# Design review: a nanobody against the OmpA-like domain of LafU

The target was the OmpA-like domain of LafU, a putative flagellar export/assembly protein from Escherichia coli. The site comprised its N-terminal strand and the face of a neighboring helix.

Target sequence: LRVLIKDDQNRNMFERGSAQIMPFFKTLLVELAPVFDSLDNKIIITGHTDAMAYKNNIYNNWNLSGDRALSARRVLEEAGMPEDKVMQVSAMADQMLLDAKNPQSAGNRRIEIMVLTKS

Starting binder, a 120-residue nanobody (VHH): ELQLVESGGGLVQAGGSLTVSCAASGRISGIIYIGWSRQAPGKERELVAGILLGIIEIYADTVKGRFTISRDNAKNTLYLQMNSLKPEDTAMYYCAAEVQGPGGDTKEYWGQGTQVTVSG

A model of the two together, with the target as the first chain:
């Protein structure tokens, strides 16, 4: 099972160029935390950016996507999700665009939570 | 009474694309979840994709990367764009919703379904 939360033209999950979570996204994550807590399954949290040229020599889309995923994890844990629920936090930068035909579109900026299958 | 009506099903070749629609009418307030489930002959009904709390998209692993859910709030219509269709996607596709009532109860509503058949 995959849980996907993405930007749209009028709404960003994070402040532009930042891992600072916007209030509406924090509220959503707080609502999700007990759902994930109730599952036996572990989760993977992955951050994705669009293909904007957001680069400098020190901070780029790899850093941004990773920091955004870590910020989402932090809110879930503060809201009561156990630390051991998260198996992995991943940064994908712009390497896996959701809409490759529109590489700069808002929908490419997303947080994906994969609920792992029990073995 | 919330009513859900699916449309857009049909026959399509493997590798093709199809969009199915779900028009919601009647008492549309209080919907906390709306989405798609499917049932192939002889199989159990399974979740395909849905929208939770108006924003959160949920996808089954079997349709990852091939299906996209969206909605048009002005038309109260939910869409499922299905790309790279496989014969295994052949099923009756149902729109379903969960609605929170005044007492905090949730109630489940289902459409009648639209058939999707993938040949090849």
């Amino acid at each position: 099972l995959r849980v996907l939360i993405k930007d749209d033209q009028n709404r960003n999950m994070f402040e532009r160029g930042s891992a600072q979570i916007m209030p509406f996204f924090k509220t959503l994550l707080v609502e999700l935390a007990p759902v994930f807590d109730s599952l036996d399954n572990k989760i993977i949290i992955t951050g994705h950016t669009d293909a904007m040229a957001y680069k400098n020599n020190i901070y780029n889309n790899w850093n941004l996507s990773g920091d955004r995923a870590l910020s989402a994890r932090r809110v879930l844990e503060e809201a009561g999700m156990p630390e051991d629920k998260v198996m992995q936090v991943s940064a994908m930068a712009d390497q896996m665009l959701l809409d490759a035909k529109n590489p700069q579109s808002a929908g490419n900026r997303r947080i994906e939570i994969m609920v792992l299958t029990k073995s | 009474e919330l009513q859900l009506v699916e449309s857009g099903g049909g026959l399509v070749q493997a590798g093709g694309s199809l969009t199915v629609s779900c028009a919601a009418s009647g008492r549309i307030s209080g919907i906390i979840y709306i989405g798609w489930s499917r049932q192939a002959p002889g199989k159990e009904r399974e979740l395909v994709a849905g929208i939770l709390l108006g924003i959160i998209e949920i996808y089954a692993d079997t349709v990852k990367g091939r299906f996209t859910i969206s909605r048009d709030n002005a038309k109260n219509t939910l869409y499922l764009q299905m790309n790279s269709l496989k014969p295994e996607d052949t099923a009756m596709y149902y729109c379903a919703a969960e609605v929170q009532g005044p007492g905090g109860d949730t109630k489940e509503y289902w459409g009648q379904g639209t058939q999707v058949t993938v040949s090849g």

Residues are numbered sequentially along each chain, not by an antibody scheme. All structures and shifts in binding were computed, and none was checked by experiment.

The starting binder engaged the target mainly through CDR2. Its Glu57 and Tyr59 formed backbone hydrogen bonds with target Leu4 and Arg2, respectively, while its Ile55 and Ile56 reached the helix. From the framework, Asp61 hydrogen-bonded to the backbone of target Leu1, and Lys64 lay against the like-charged target Arg2.

## 1. Leu52Val/Ile55Gln/Ile56Phe

The first mutant combined three CDR2 changes. Binder Leu52 had only grazed target Leu32, while Ile55 had rested on target Leu28, and Ile56 on target Ile5 and Leu32. The predicted effect of Leu52Val/Ile55Gln/Ile56Phe on affinity was severely detrimental relative to the start.

No reliable pose emerged. A polar glutamine or a bulky phenylalanine may have suited this aliphatic patch poorly, but the three effects could not be separated.

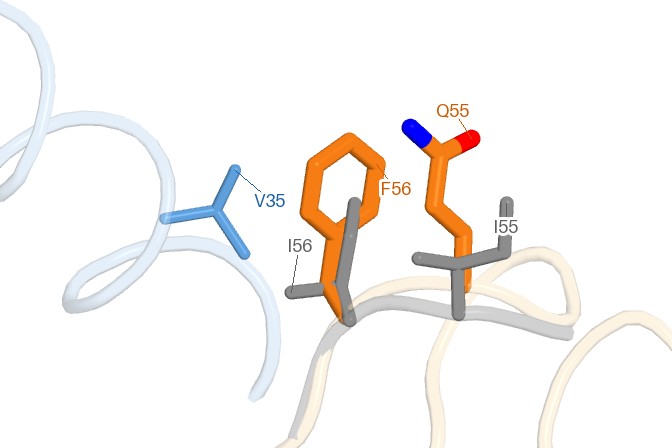
Ile55Gln and Ile56Phe with target Val35, the old binder laid onto the new pose, showing old side chains in gray, new ones in orange and the target in blue. Throughout, dashed lines are the polar contacts of just the one model drawn; the text counts only contacts that most of the models share.

## 2. Ile56Val

This change trimmed one carbon from binder Ile56, which had touched target Ile5 and Leu32. Carrying Ile56Val, the binder formed a stronger predicted interaction than the starting design, and the mutant became the best design so far.

Val56 kept those partners and also reached target Leu28. The smaller side chain, still β-branched, probably settled more closely between the target's strand and helix.

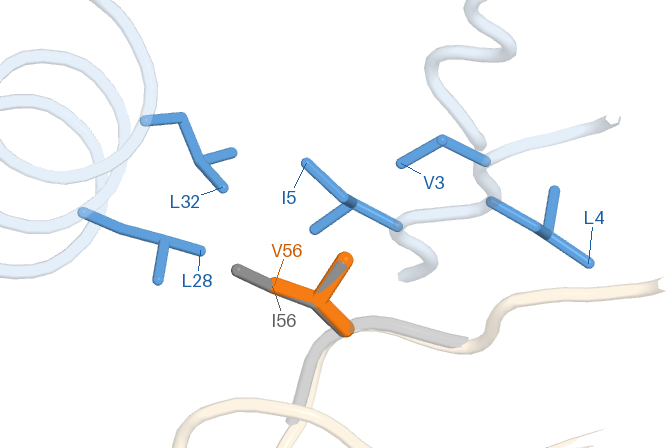
Ile56Val with target Val3, Leu4, Ile5, Leu28 and Leu32.

## 3. Val56Leu

Leucine replaced binder Val56, which had nestled among target Ile5, Leu28 and Leu32. Given Val56Leu, the mutant was expected to fall far short of the best design so far in binding.

The binder could not be placed with confidence. Because the equally large isoleucine had been accommodated, shape was the likely problem: leucine branches farther from the backbone and favors an extended strand less.

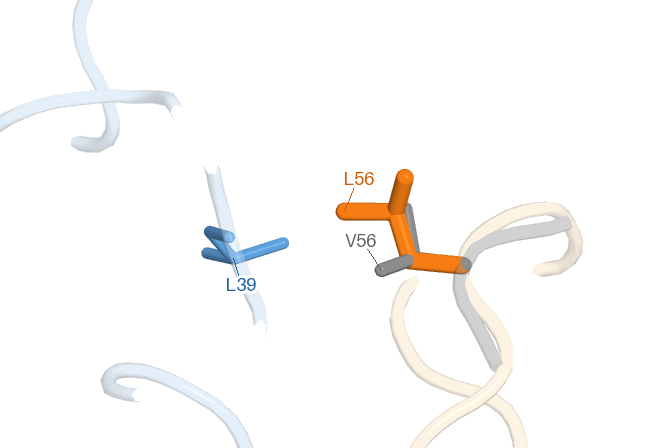
Val56Leu with target Leu39, the old binder superposed on the new pose.

## 4. Ile58Phe/Tyr59Asp

Binder Ile58 had leaned on target Leu1, and Tyr59 had paired its backbone with target Arg2. When Ile58Phe/Tyr59Asp was modeled, the complex was greatly destabilized.

The pose was too uncertain to interpret. Aspartate, a poor strand former, may have disturbed the pairing, or the phenylalanine ring may have crowded it.

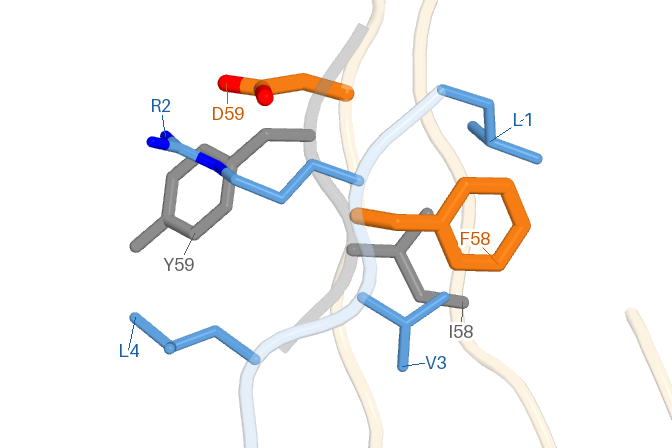
Ile58Phe/Tyr59Asp with target Leu1, Arg2, Val3 and Leu4.

## 5. Glu57Arg/Ile58Tyr

Binder Glu57 had both paired with and pressed against target Leu4 while forming a salt bridge to target Lys6. Its neighbor Ile58 had contacted target Leu1. With Glu57Arg/Ile58Tyr introduced, binding was predicted to weaken sharply.

No dependable complex was found. Arginine would turn the attraction to target Lys6 into repulsion, a plausible cause, although the larger tyrosine could also have contributed.

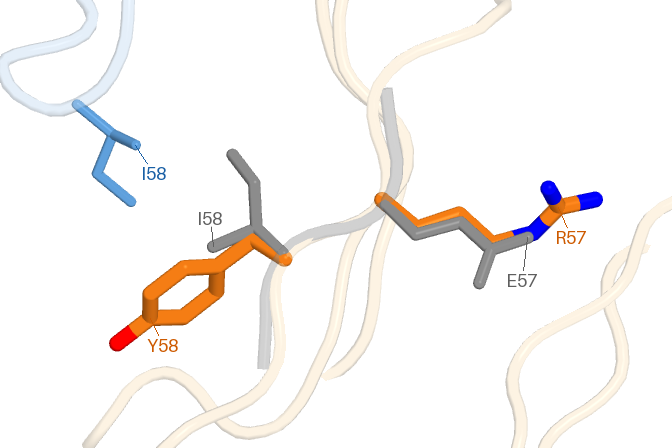
Glu57Arg/Ile58Tyr with the target's own Ile58, the old binder overlaid on the new pose.

## 6. Ile55Trp/Val56Ile

In the best design so far, binder Ile55 touched target Arg11, Phe24 and Leu28, and Val56 touched target Ile5, Leu28 and Leu32. Swapping in Ile55Trp/Val56Ile was predicted to leave the nanobody a weaker binder.

Both positions kept their partners, and Trp55 added target Ile5. The return to isoleucine undid an earlier gain and might have explained the loss by itself, so the effect of tryptophan remained unresolved.

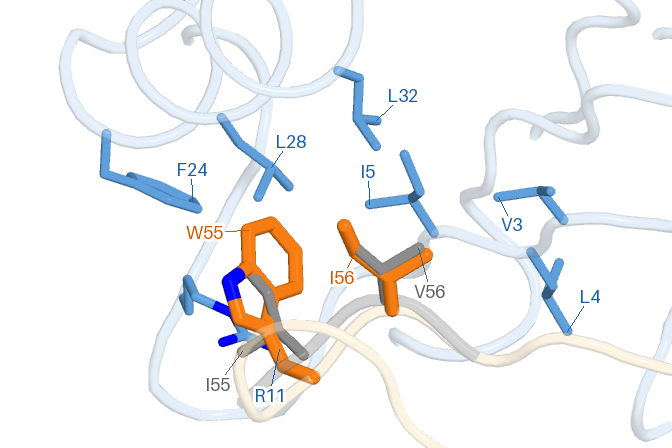
Ile55Trp/Val56Ile with target residues including Ile5, Arg11, Phe24, Leu28 and Leu32.

## 7. Ile55Glu

Glutamate took the place of binder Ile55, next to target Arg11, Phe24 and Leu28. The computed effect of Ile55Glu on affinity was strongly detrimental.

The mutant had no trustworthy pose. Although target Arg11 offered a possible charge partner, that probably could not repay the cost of stripping water from a carboxylate beside the hydrophobic helix face.

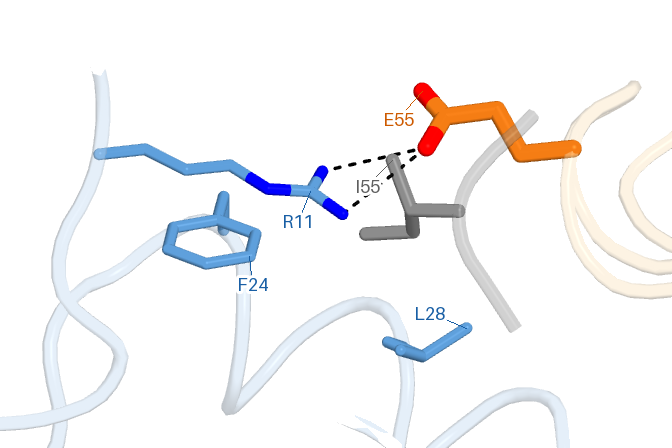
Ile55Glu with target Arg11, Phe24 and Leu28.

## 8. Val56Phe

An aromatic ring was placed where binder Val56 had met target Ile5, Leu28 and Leu32. Carrying Val56Phe, the binder formed a far weaker modeled interaction than the best design so far.

Its placement on the target was uncertain. Together with the leucine and isoleucine results, this suggested a tight space in which added hydrophobic bulk was a liability.

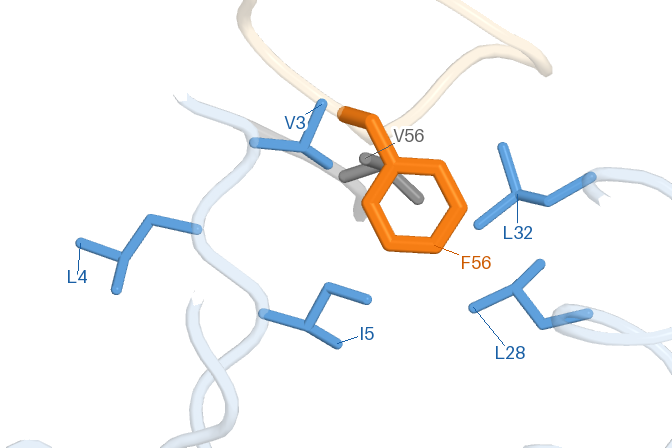
Val56Phe with target Val3, Leu4, Ile5, Leu28 and Leu32.

## 9. Leu53Phe/Ile58Leu

Binder Leu53 had rested on target Leu28, and Ile58 on target Leu1. Given Leu53Phe/Ile58Leu, the mutant was expected to surpass the best design so far in binding. Both changes were carried forward alongside Val56.

Phe53 spread across target Leu28, Glu31 and Leu32, while Leu58 switched to target Val3. Broader coverage of the helix, a better fit against the strand, or both could have produced the gain.

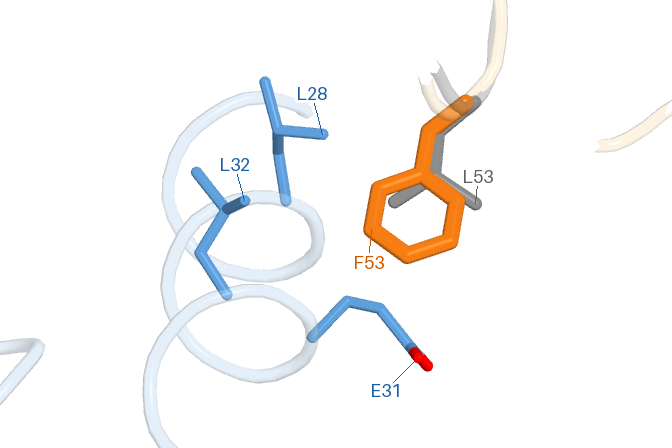
Leu53Phe with target Leu28, Glu31 and Leu32.

## 10. Ile55Gln/Val56Leu/Glu57Ser

Binder Ile55 had contacted target Arg11, Phe24 and Leu28; Val56, target Ile5 and Leu28; and Glu57, target Leu4 and Lys6. When Ile55Gln/Val56Leu/Glu57Ser was modeled, the complex was severely destabilized.

No convincing pose remained. Leu56 had already been damaging alone, and a polar residue at position 55 and the removal of the charge facing target Lys6 may have added to the harm.

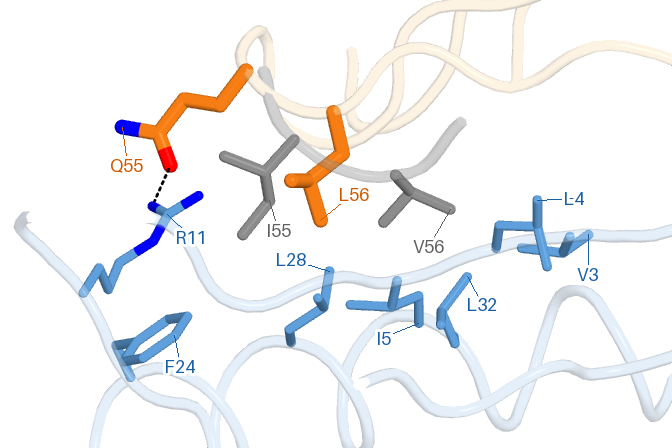
Ile55Gln and Val56Leu with target residues including Ile5, Arg11, Phe24, Leu28 and Leu32.

## 11. Val56Ile/Glu57Trp

This mutant enlarged binder Val56, beside target Ile5 and Leu28, and Glu57, the partner of target Leu4 and Lys6. Introducing Val56Ile/Glu57Trp was predicted to weaken binding greatly.

The new contacts could not be assigned reliably. Ile56 had allowed a defined pose in other designs, so suspicion fell more on tryptophan, which cannot form a salt bridge, though it was never tried alone.

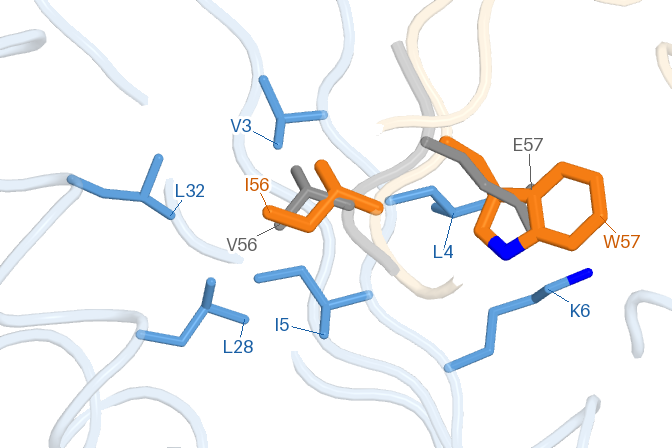
Val56Ile/Glu57Trp with target Val3, Leu4, Ile5, Lys6, Leu28 and Leu32.

## 12. Val99Ala

Binder Val99, in CDR3, had made no lasting contact with the target. Swapping in Val99Ala was expected to leave the nanobody about as good a binder, and the change was not kept.

Ala99 likewise stayed off the target. Binder Asp61 lost a salt bridge to target Arg2, and binder Lys64 moved away from that arginine. These framework contacts may have mattered little, or the lost attraction and the relieved repulsion may have offset each other.

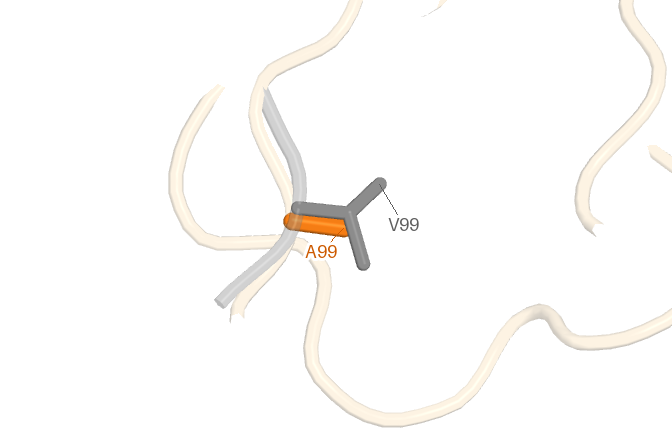
Val99Ala, with no target residue near enough to draw.

## 13. Phe53Arg

Arginine replaced binder Phe53, whose ring had covered target Leu28, Glu31 and Leu32. The predicted effect of Phe53Arg on affinity was detrimental.

Arg53 lay against target Glu31 and formed a salt bridge with it, but left the leucines. Binder Ile55 also lost target Phe24 and Leu28, and Asp61 lost its salt bridge to target Arg2. The new charge pair apparently could not replace hydrophobic packing on the helix.

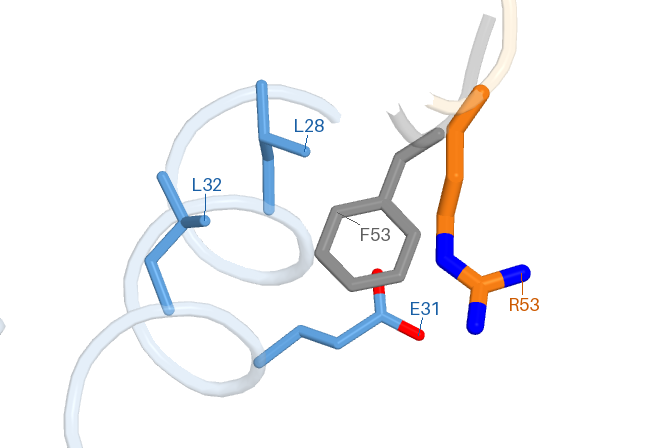
Phe53Arg with target Leu28, Glu31 and Leu32.

## 14. Ile28Thr

Binder Ile28, in CDR1, had no consistent partner on the target. Carrying Ile28Thr, the binder formed a predicted interaction roughly matching that of the best design so far, which stayed in place.

Thr28 found no partner either. Binder Ile55 lost target Phe24, and the salt bridges from binder Asp61 to target Arg2 and from binder Lys64 to target Glu112 disappeared, suggesting that these contacts were dispensable.

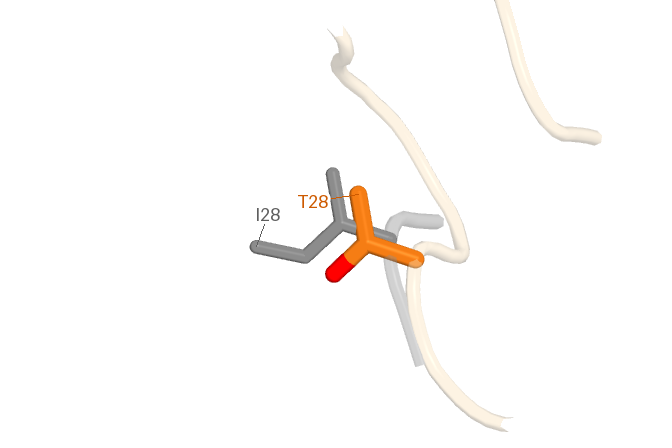
Ile28Thr, with no target residue within drawing range.

## 15. Ile28Thr/Asp105Gly/Thr106Glu

The same CDR1 change was joined by two in CDR3, all at binder positions without steady target contacts. Given Ile28Thr/Asp105Gly/Thr106Glu, the mutant was expected to roughly equal the best design so far in binding, and it was not adopted.

None of the new residues engaged the target. Binder Phe53 gained target Val35, and Tyr59 settled against target Arg2. Meanwhile, binder Ile55 lost target Arg11 and Phe24, and Asp61 lost its salt bridge to target Arg2. These shifts may have balanced out.

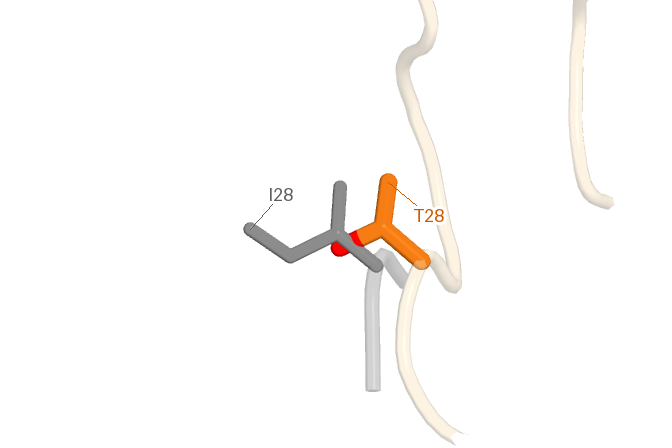
Ile28Thr in the triple mutant, with no target residue close enough to appear.

## 16. Phe53Gly

This change removed the side chain of binder Phe53 from target Leu28, Glu31 and Leu32. When Phe53Gly was modeled, the complex was greatly destabilized.

Gly53 made no persistent contact, binder Asp61 lost its salt bridge to target Arg2, and binder Lys64 parted from the same residue. Uncovering the helix was the likely cause, perhaps compounded by a more flexible loop. That fitted the milder loss with arginine, which had retained some helix contact.

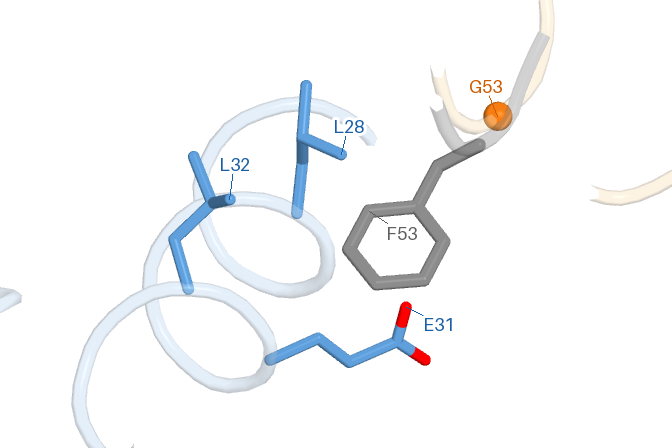
Phe53Gly with target Leu28, Glu31 and Leu32.

## 17. Ile28Thr/Gln100Arg/Gly103Asp

Binder Ile28 in CDR1, and Gln100 and Gly103 in CDR3, had all lacked regular contact with the target. With Ile28Thr/Gln100Arg/Gly103Asp introduced, binding was predicted to improve slightly, and all three changes were kept.

The new residues also made no steady contacts, so the interface did not explain the gain. Ile28Thr alone had been neutral, which hinted at an indirect effect involving the CDR3 pair.

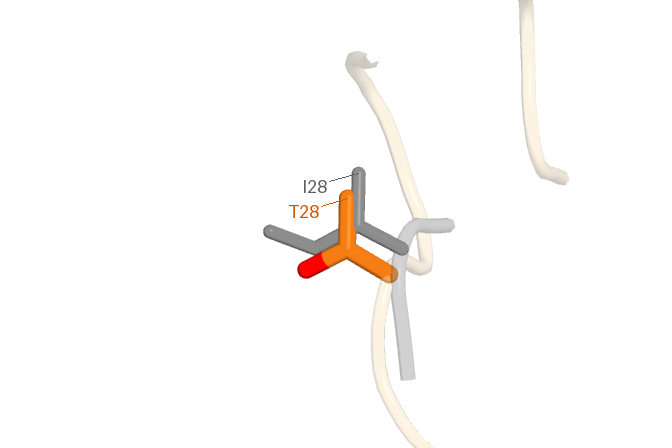
Ile28Thr in this combination, with no target residue near enough to show.

## The final design and what the target wants

Mutant 17 was the best overall, with far better predicted binding than the start. It carried Ile28Thr/Leu53Phe/Ile56Val/Ile58Leu/Gln100Arg/Gly103Asp, and its interface was modeled with confidence.

Final sequence: ELQLVESGGGLVQAGGSLTVSCAASGRTSGIIYIGWSRQAPGKERELVAGILFGIVELYADTVKGRFTISRDNAKNTLYLQMNSLKPEDTAMYYCAAEVRGPDGDTKEYWGQGTQVTVSG

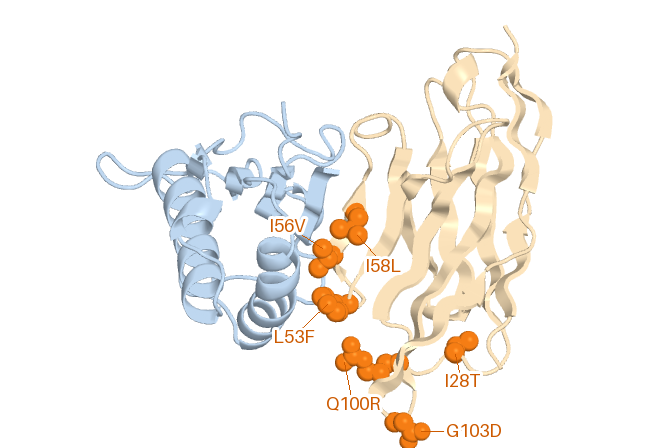
The whole final complex, with the target in pale blue, the binder in pale orange and side chains that differ from the start as orange spheres.

The predictions favored a CDR2 that paired its backbone with the target's N-terminal strand and laid hydrophobic side chains on the helix around target Leu28 and Leu32. Binder position 53 did best with a broad hydrophobic residue, phenylalanine, and position 55 with nonpolar isoleucine. Position 56 called for a small, β-branched side chain, with valine ahead of isoleucine.

Along the strand, the favored designs kept binder Glu57 opposite target Leu4 and Lys6, an aliphatic Leu58 against target Val3, and Tyr59 paired with target Arg2. These preferences were less certain, because the three positions were only changed in combinations. The framework salt bridges appeared optional, and the CDR1 and CDR3 changes had at most a slight effect.

The predictions argued against arginine or glycine at binder position 53, glutamate at 55, and leucine or phenylalanine at 56. They also disfavored every combination that put glutamine at 55, removed Glu57, or placed an aromatic ring at 58 or aspartate at 59.